# Editing a nanobody against a Spirochaetota glutaredoxin

The site on this glutaredoxin from Spirochaetota posed a problem of mixed chemistry. Acidic side chains lay beside aromatic and aliphatic ones across strands, helices and loops, so a binder had to cover nonpolar surface while leaving charged groups access to water or polar partners.

Target sequence: MWGKKTKQPQGSPLESIPFTTVEGHQATQPLTVFALSTCGFCRRAITFLNDSGVAYRYVYMDKLDKPSQDAVRAYVKQTFHTMLSYPFLCIGEDDYLTGFIRASWEKELGNG

Starting nanobody sequence: EVQLVESGGGLVQAGGSLRLSCVASGITISDYRLAWYRQPPGNERDWVATIGRYTINYADSVKGRFTVSRDNAKNTLYLQMNSLEPEDTATYYCWDHRHGIWGQGTLVTVSS

Residues are numbered sequentially along each chain, not by an antibody scheme. All structures and outcomes here came from computational prediction, and none from measured binding.

Initially, the binder's second recognition loop, CDR2, lay against target strand residues D95 to L97 and reached helix residue E108. CDR1 and CDR3 met target E93 and D94, while framework W47 rested against target H81. A script made each variant by editing the best design so far, called the incumbent.

## Variant 1: R33Q and Y54R

In CDR1, R33 hydrogen-bonded to the backbone of target T79 and E93 and touched D94. In CDR2, Y54 lay against target I91, D95, L97 and E108, hydrogen-bonding to both acids.

The modelled interface deteriorated sharply, and both edits were discarded. No reliable binding geometry emerged, and the damage could not be assigned to either edit.

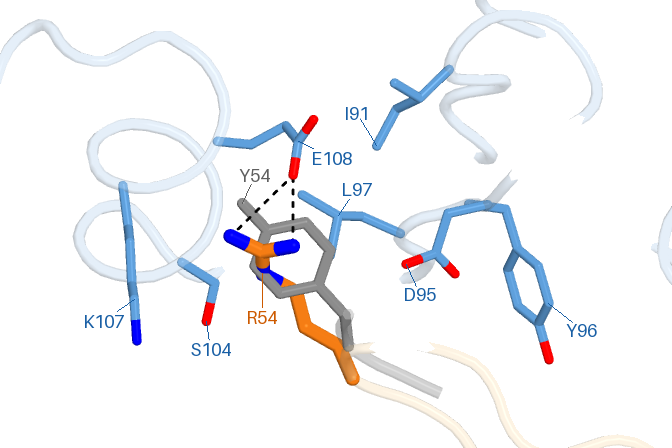
Y54R near target I91, L97 and E108, with the old side chain gray, the new one orange and target residues blue. Dashes in these pictures mark polar contacts in a single prediction; the text counts only contacts that most of the models share.

## Variant 2: Y32R and Y54L

Y32 in CDR1 had no consistent target contact, while Y54 spanned target I91, D95, L97 and E108.

The pair was predicted to be helpful and entered the incumbent. L54 kept the backbone hydrogen bond to target D95 and contact with L97 and E108, while R32 found no steady partner. The binder shifted, and its R33 gained a salt bridge to target D95 and contact with F80. This repositioning may have contributed.

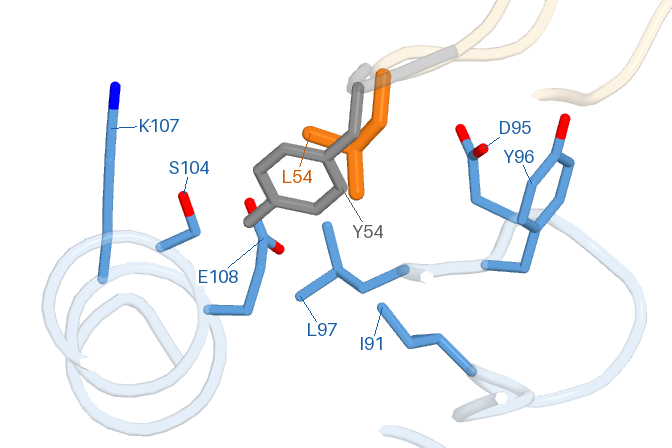
Y54L beside target D95, L97 and E108.

## Variant 3: R33Y and R53N

Binder R33 engaged target F80, D94 and D95. R53 in CDR2 formed a salt bridge with target E108 and a backbone hydrogen bond to D95.

By the model, this variant was far less likely to bind, and it was dropped. Its placement was uncertain, but removing two positive charges facing an acidic surface was a plausible cause.

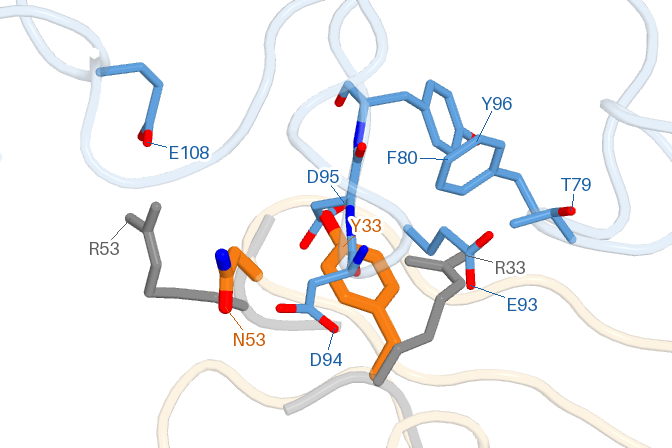
R33Y and R53N laid onto the incumbent's pose, near target F80, D95 and E108.

## Variant 4: D31I and L54F

D31 in CDR1 only grazed target D94, whereas binder L54 sat against target D95, L97 and E108.

Together the edits were predicted to be very harmful, so the incumbent stood. With no dependable arrangement to inspect, a poorly fitting phenylalanine could not be distinguished from a disturbed CDR1.

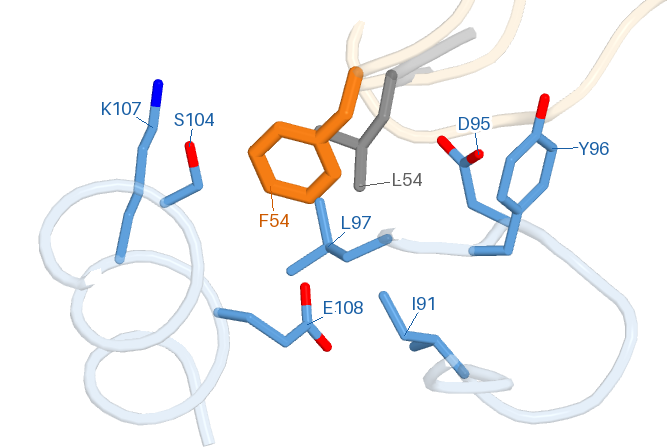
L54F beside target D95, L97 and E108.

## Variant 5: G52A and T55N

Within CDR2, G52 lightly touched target D94 and D95, while T55 hydrogen-bonded to target D95 and leaned on Y96.

The modelled interface improved, and both edits were carried forward. N55 hydrogen-bonded to target D95 and Y96, including the Y96 backbone, while A52 remained a marginal contact. The richer network probably helped offset two lost links, from binder R33 to target D95 and binder T50 to target H81, although alanine might also have stiffened the loop.

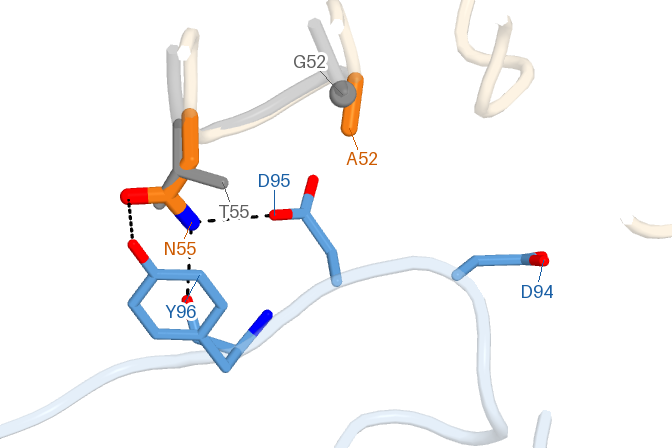
G52A and T55N alongside target D94, D95 and Y96.

## Variant 6: L54Y and N55T

These edits restored two starting residues. Binder L54 had contacted target D95, L97 and E108, and N55 had bonded to target D95 and Y96.

The reversal was predicted to destabilize the complex greatly and was rejected. No trustworthy geometry remained, although both residues had made contacts in the starting design. Their effect may have depended on the intervening edits.

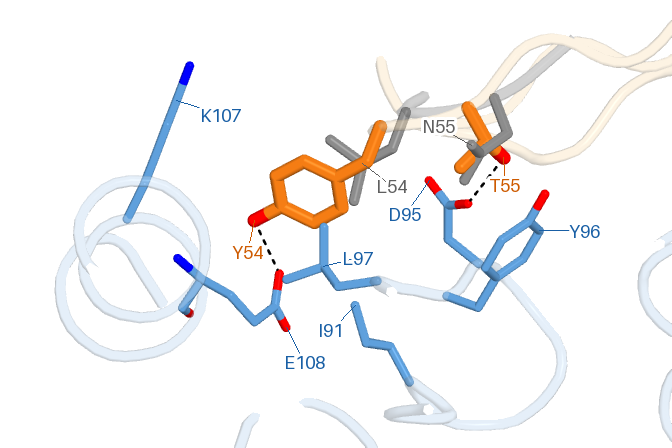
L54Y and N55T near target D95, Y96 and L97.

## Variant 7: A52K and N55T

Binder A52 skimmed target D94 and D95, and N55 held its hydrogen bonds to target D95 and Y96.

Binding became much less likely in the model, leaving the incumbent in place. The variant could not be positioned reliably. Lysine may have lacked room despite the nearby acids, or losing the asparagine network may have been enough.

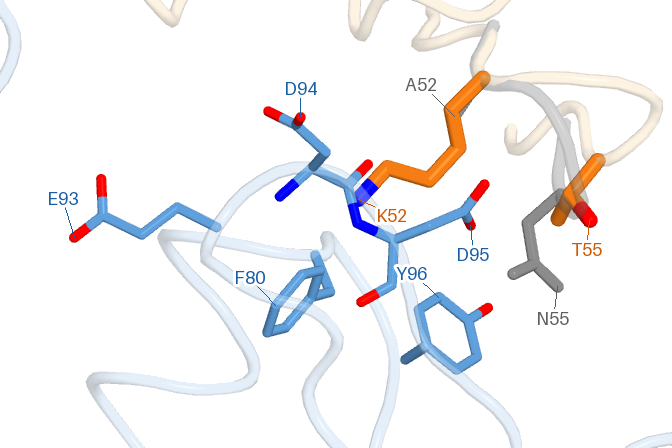
A52K and N55T laid onto the incumbent's pose, beside target D94, D95 and Y96.

## Variant 8: L54D

This single edit put an acid in place of the binder leucine touching target D95, L97 and E108.

It was predicted to be severely harmful and was not kept. No convincing complex formed in the model. Aspartate probably repelled the two target acids while offering little nonpolar surface to target L97.

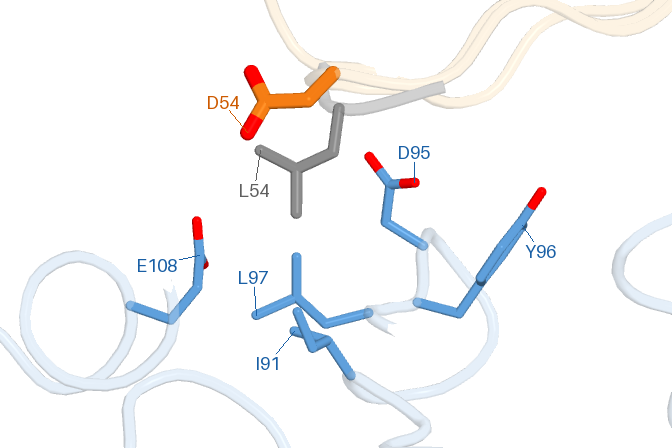
L54D laid onto the incumbent's pose, near target D95, L97 and E108.

## Variant 9: L54R and H97L

Binder L54 rested against target D95, L97 and E108, while H97 in CDR3 hydrogen-bonded to target E93.

The modelled interface deteriorated badly, and the pair was set aside without a credible geometry. Arginine at binder position 54 had now appeared twice in unfavorable predictions, suggesting a poor match to the partly nonpolar patch, but another edit accompanied it each time.

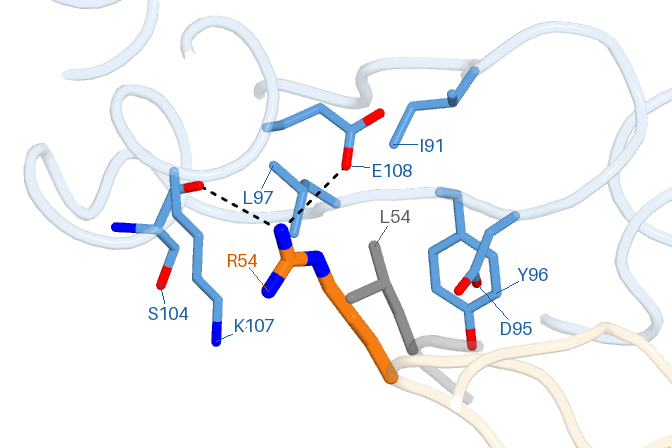
L54R beside target D95, L97 and E108.

## Variant 10: R53H

Binder R53 paired its charge with target E108 and bonded through its backbone to target D95.

Histidine was predicted to destabilize the complex, so arginine stayed. H53 preserved the backbone bond but exchanged the salt bridge for a hydrogen bond. A shorter, mostly neutral side chain apparently made a poorer partner for the glutamate.

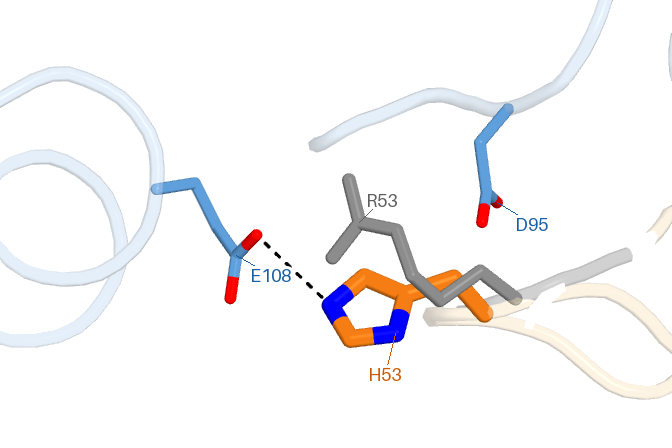
R53H with target D95 and E108.

## Variant 11: A52L and G100R

Binder A52 made only glancing contact with target D94 and D95, and G100 in CDR3 had no regular partner.

The model rated this variant far less likely to bind, and neither edit survived. L52 pressed against target D95 and Y96, while R100 brushed target K4. The binder shifted, and its R33 lost contact with target D94. Leucine's bulk may have displaced the loops, so its added contacts need not have meant a better fit.

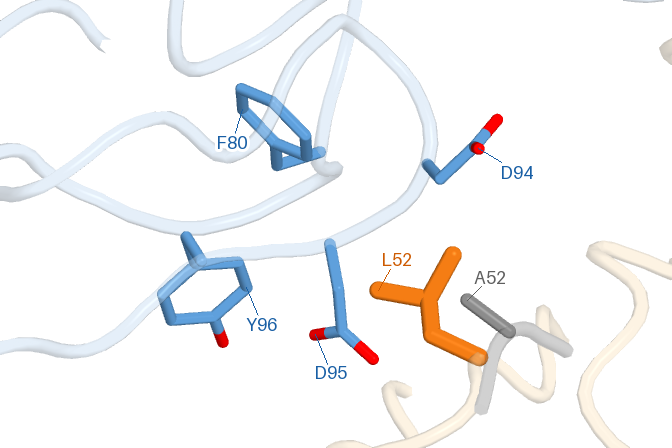
A52L among target F80, D94, D95 and Y96.

## Variant 12: R33Q and N55R

In the incumbent, R33 bonded to the backbone of target T79 and touched F80 and D94. Binder N55 linked target D95 and Y96.

A large predicted destabilization ruled out the pair, and no clear placement emerged. Net charge was unchanged, suggesting that the location of charges and hydrogen-bonding groups mattered beyond their sum.

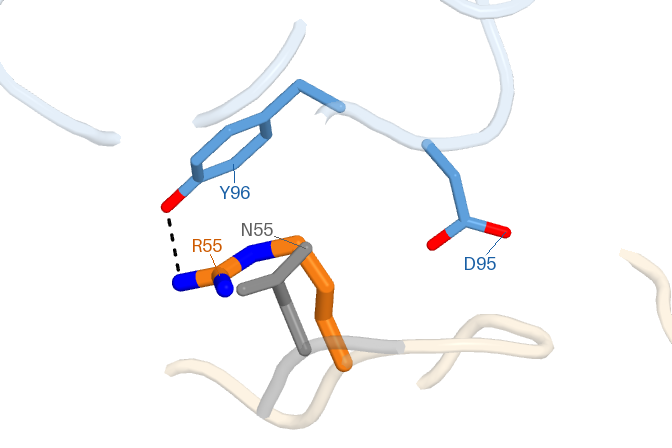
N55R next to target D95 and Y96.

## Variant 13: L54W

Tryptophan replaced the binder leucine that contacted target D95, L97 and E108.

The edit was predicted to stabilize the complex and joined the incumbent. W54 retained those contacts, reached target helix residues S104 and K107, and hydrogen-bonded to E108. Its broad indole ring, which carries an NH donor, probably suited this mixture of nonpolar surface and acid, even though binder H97 lost its bond to target E93.

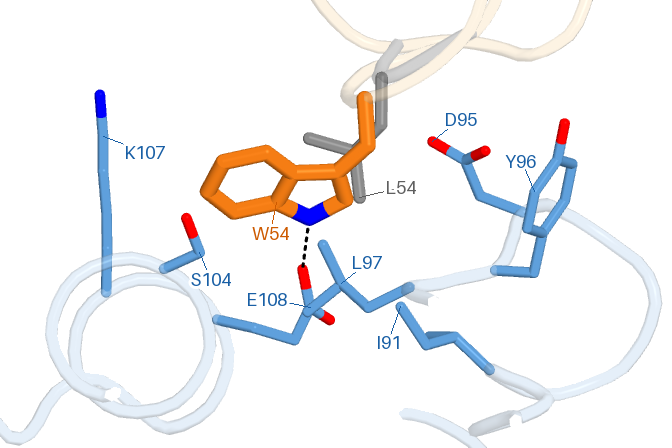
L54W near target L97, S104, K107 and E108.

## Variant 14: T50M and H99R

T50 in CDR2 just reached target H81, while H99 in CDR3 made no persistent contact.

The modelled interface improved, making this the incumbent. M50 settled against target F80 and H81, and binder N57 and H97 gained bonds to the backbone of target F80 and E93, respectively. R99 had no steady partner. Methionine packing was the more visible explanation, but a longer-range effect of the added charge remained possible.

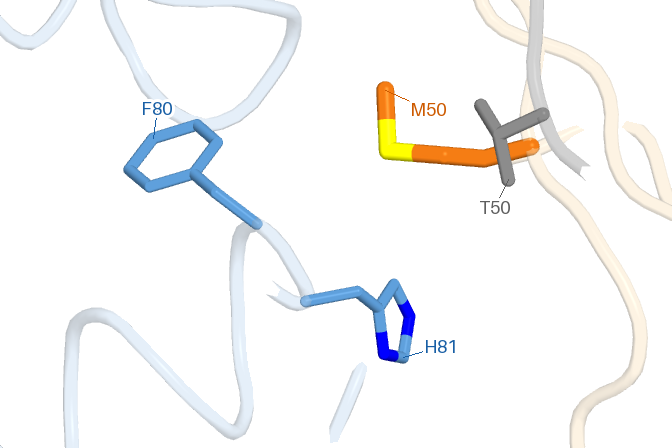
T50M beside target F80 and H81.

## Variant 15: N57V and R99Y

N57 in CDR2 hydrogen-bonded to target Y96 and the F80 backbone. Binder R99 lacked a lasting contact.

These edits were predicted to be harmful and were dropped. V57 touched target H81, Y99 grazed target K5, and binder M50 lost contact with target F80. Valine's side chain cannot hydrogen-bond, which may have accounted for part of the decline.

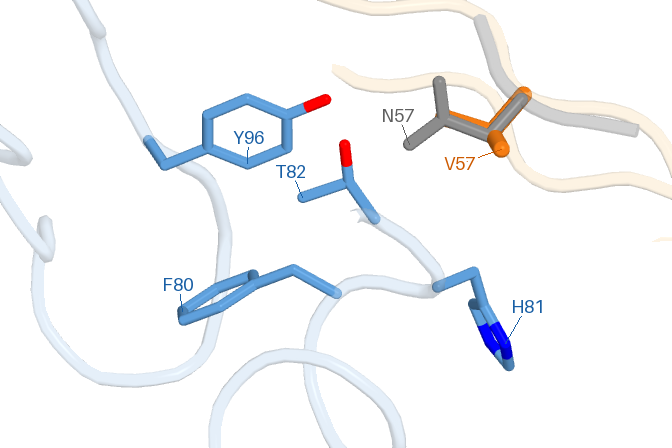
N57V near target F80, H81 and Y96.

## Variant 16: W54N

Binder W54 covered target D95, L97, S104, K107 and E108.

With asparagine, the design was less likely to bind by the model, so tryptophan was retained. N54 hydrogen-bonded to target D95 and E108 and still touched L97, but no longer reached S104 or K107. Polar bonds apparently could not replace the ring's coverage.

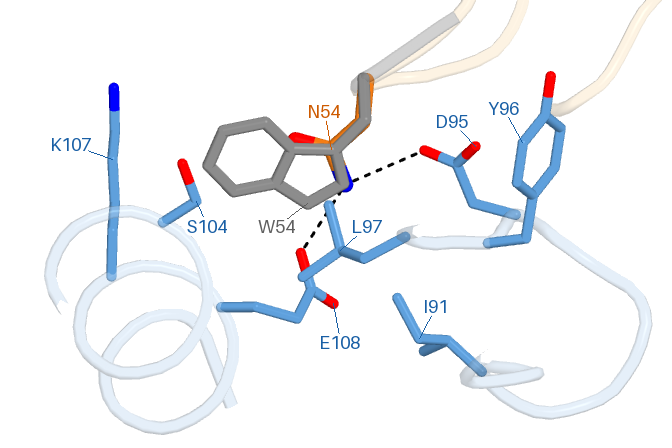
W54N near target D95, S104, K107 and E108.

## Variant 17: A52E and G100E

Binder A52 now sat against target D95, while G100 still had no stable contact.

The modelled interface deteriorated greatly, and the incumbent was unchanged. No reliable structure resulted. Two added acids were probably repelled by the acidic site, and crowding at binder position 52 may have compounded this.

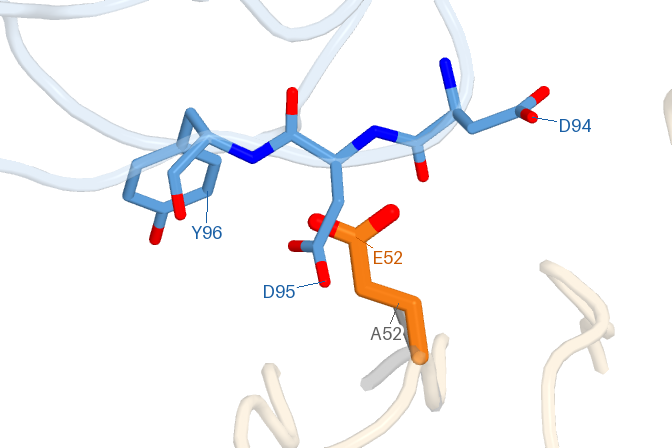
A52E laid onto the incumbent's pose, beside target D94, D95 and Y96.

## Variant 18: M50I and W95I

Binder M50 lay against target F80 and H81. The binder's W95, in CDR3, had no sustained target contact.

The combination was predicted to be strongly harmful and was discarded. I50 touched only target H81, and I95 found no steady partner. Binder R33 lost its bonds to the target backbone, and W47 its bond to target H81, although other contacts formed. Branched isoleucine may have lacked methionine's reach, or removing tryptophan may have unsettled the binder's own structure.

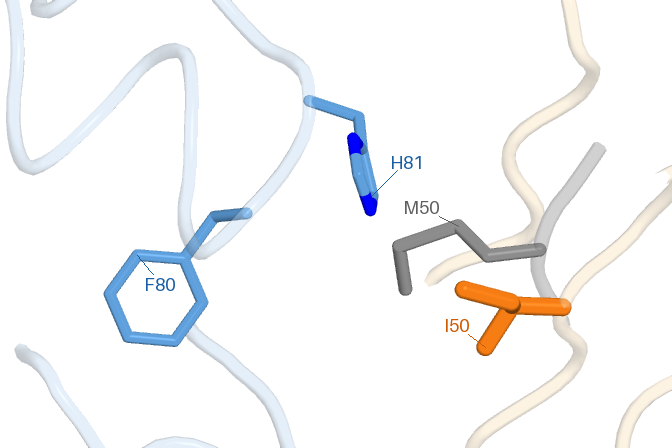
M50I beside target F80 and H81.

## The resulting design

Variant 14 was the overall best, carrying Y32R, T50M, G52A, Y54W, T55N and H99R relative to the start. Its interface was confidently predicted, and by the model it was far more likely to bind than the starting nanobody.

Final sequence: EVQLVESGGGLVQAGGSLRLSCVASGITISDRRLAWYRQPPGNERDWVAMIARWNINYADSVKGRFTVSRDNAKNTLYLQMNSLEPEDTATYYCWDHRRGIWGQGTLVTVSS

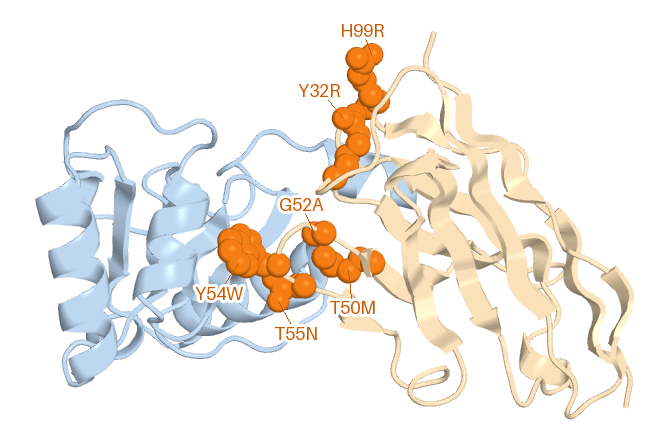
The final complex, with the target pale blue, the binder pale orange and side chains that differ from the start as orange spheres.

## What this target wants from a binder

The predictions favored an interface centered on CDR2, with the backbone of binder residues 53 and 54 bonded to target D95. Single edits gave the clearest preferences: arginine at 53 to pair with target E108, and tryptophan at 54 to span target L97 and the neighboring helix while donating a hydrogen bond.

Paired edits gave less certain support for a small residue at binder position 52, flexible nonpolar methionine at 50 against target F80 and H81, and hydrogen-bonding asparagines at 55 and 57 around target Y96. They also favored keeping binder R33 near target T79, E93 and D94. Binder W47 and R98 contacted target H81 and D94, respectively, but were never varied.

The predictions argued against aspartate at binder position 54 and, more tentatively, against bulky or charged residues at 52. Positive charge alone did not appear sufficient: the model favored side chains whose size and bonding groups matched their immediate neighbors on the target.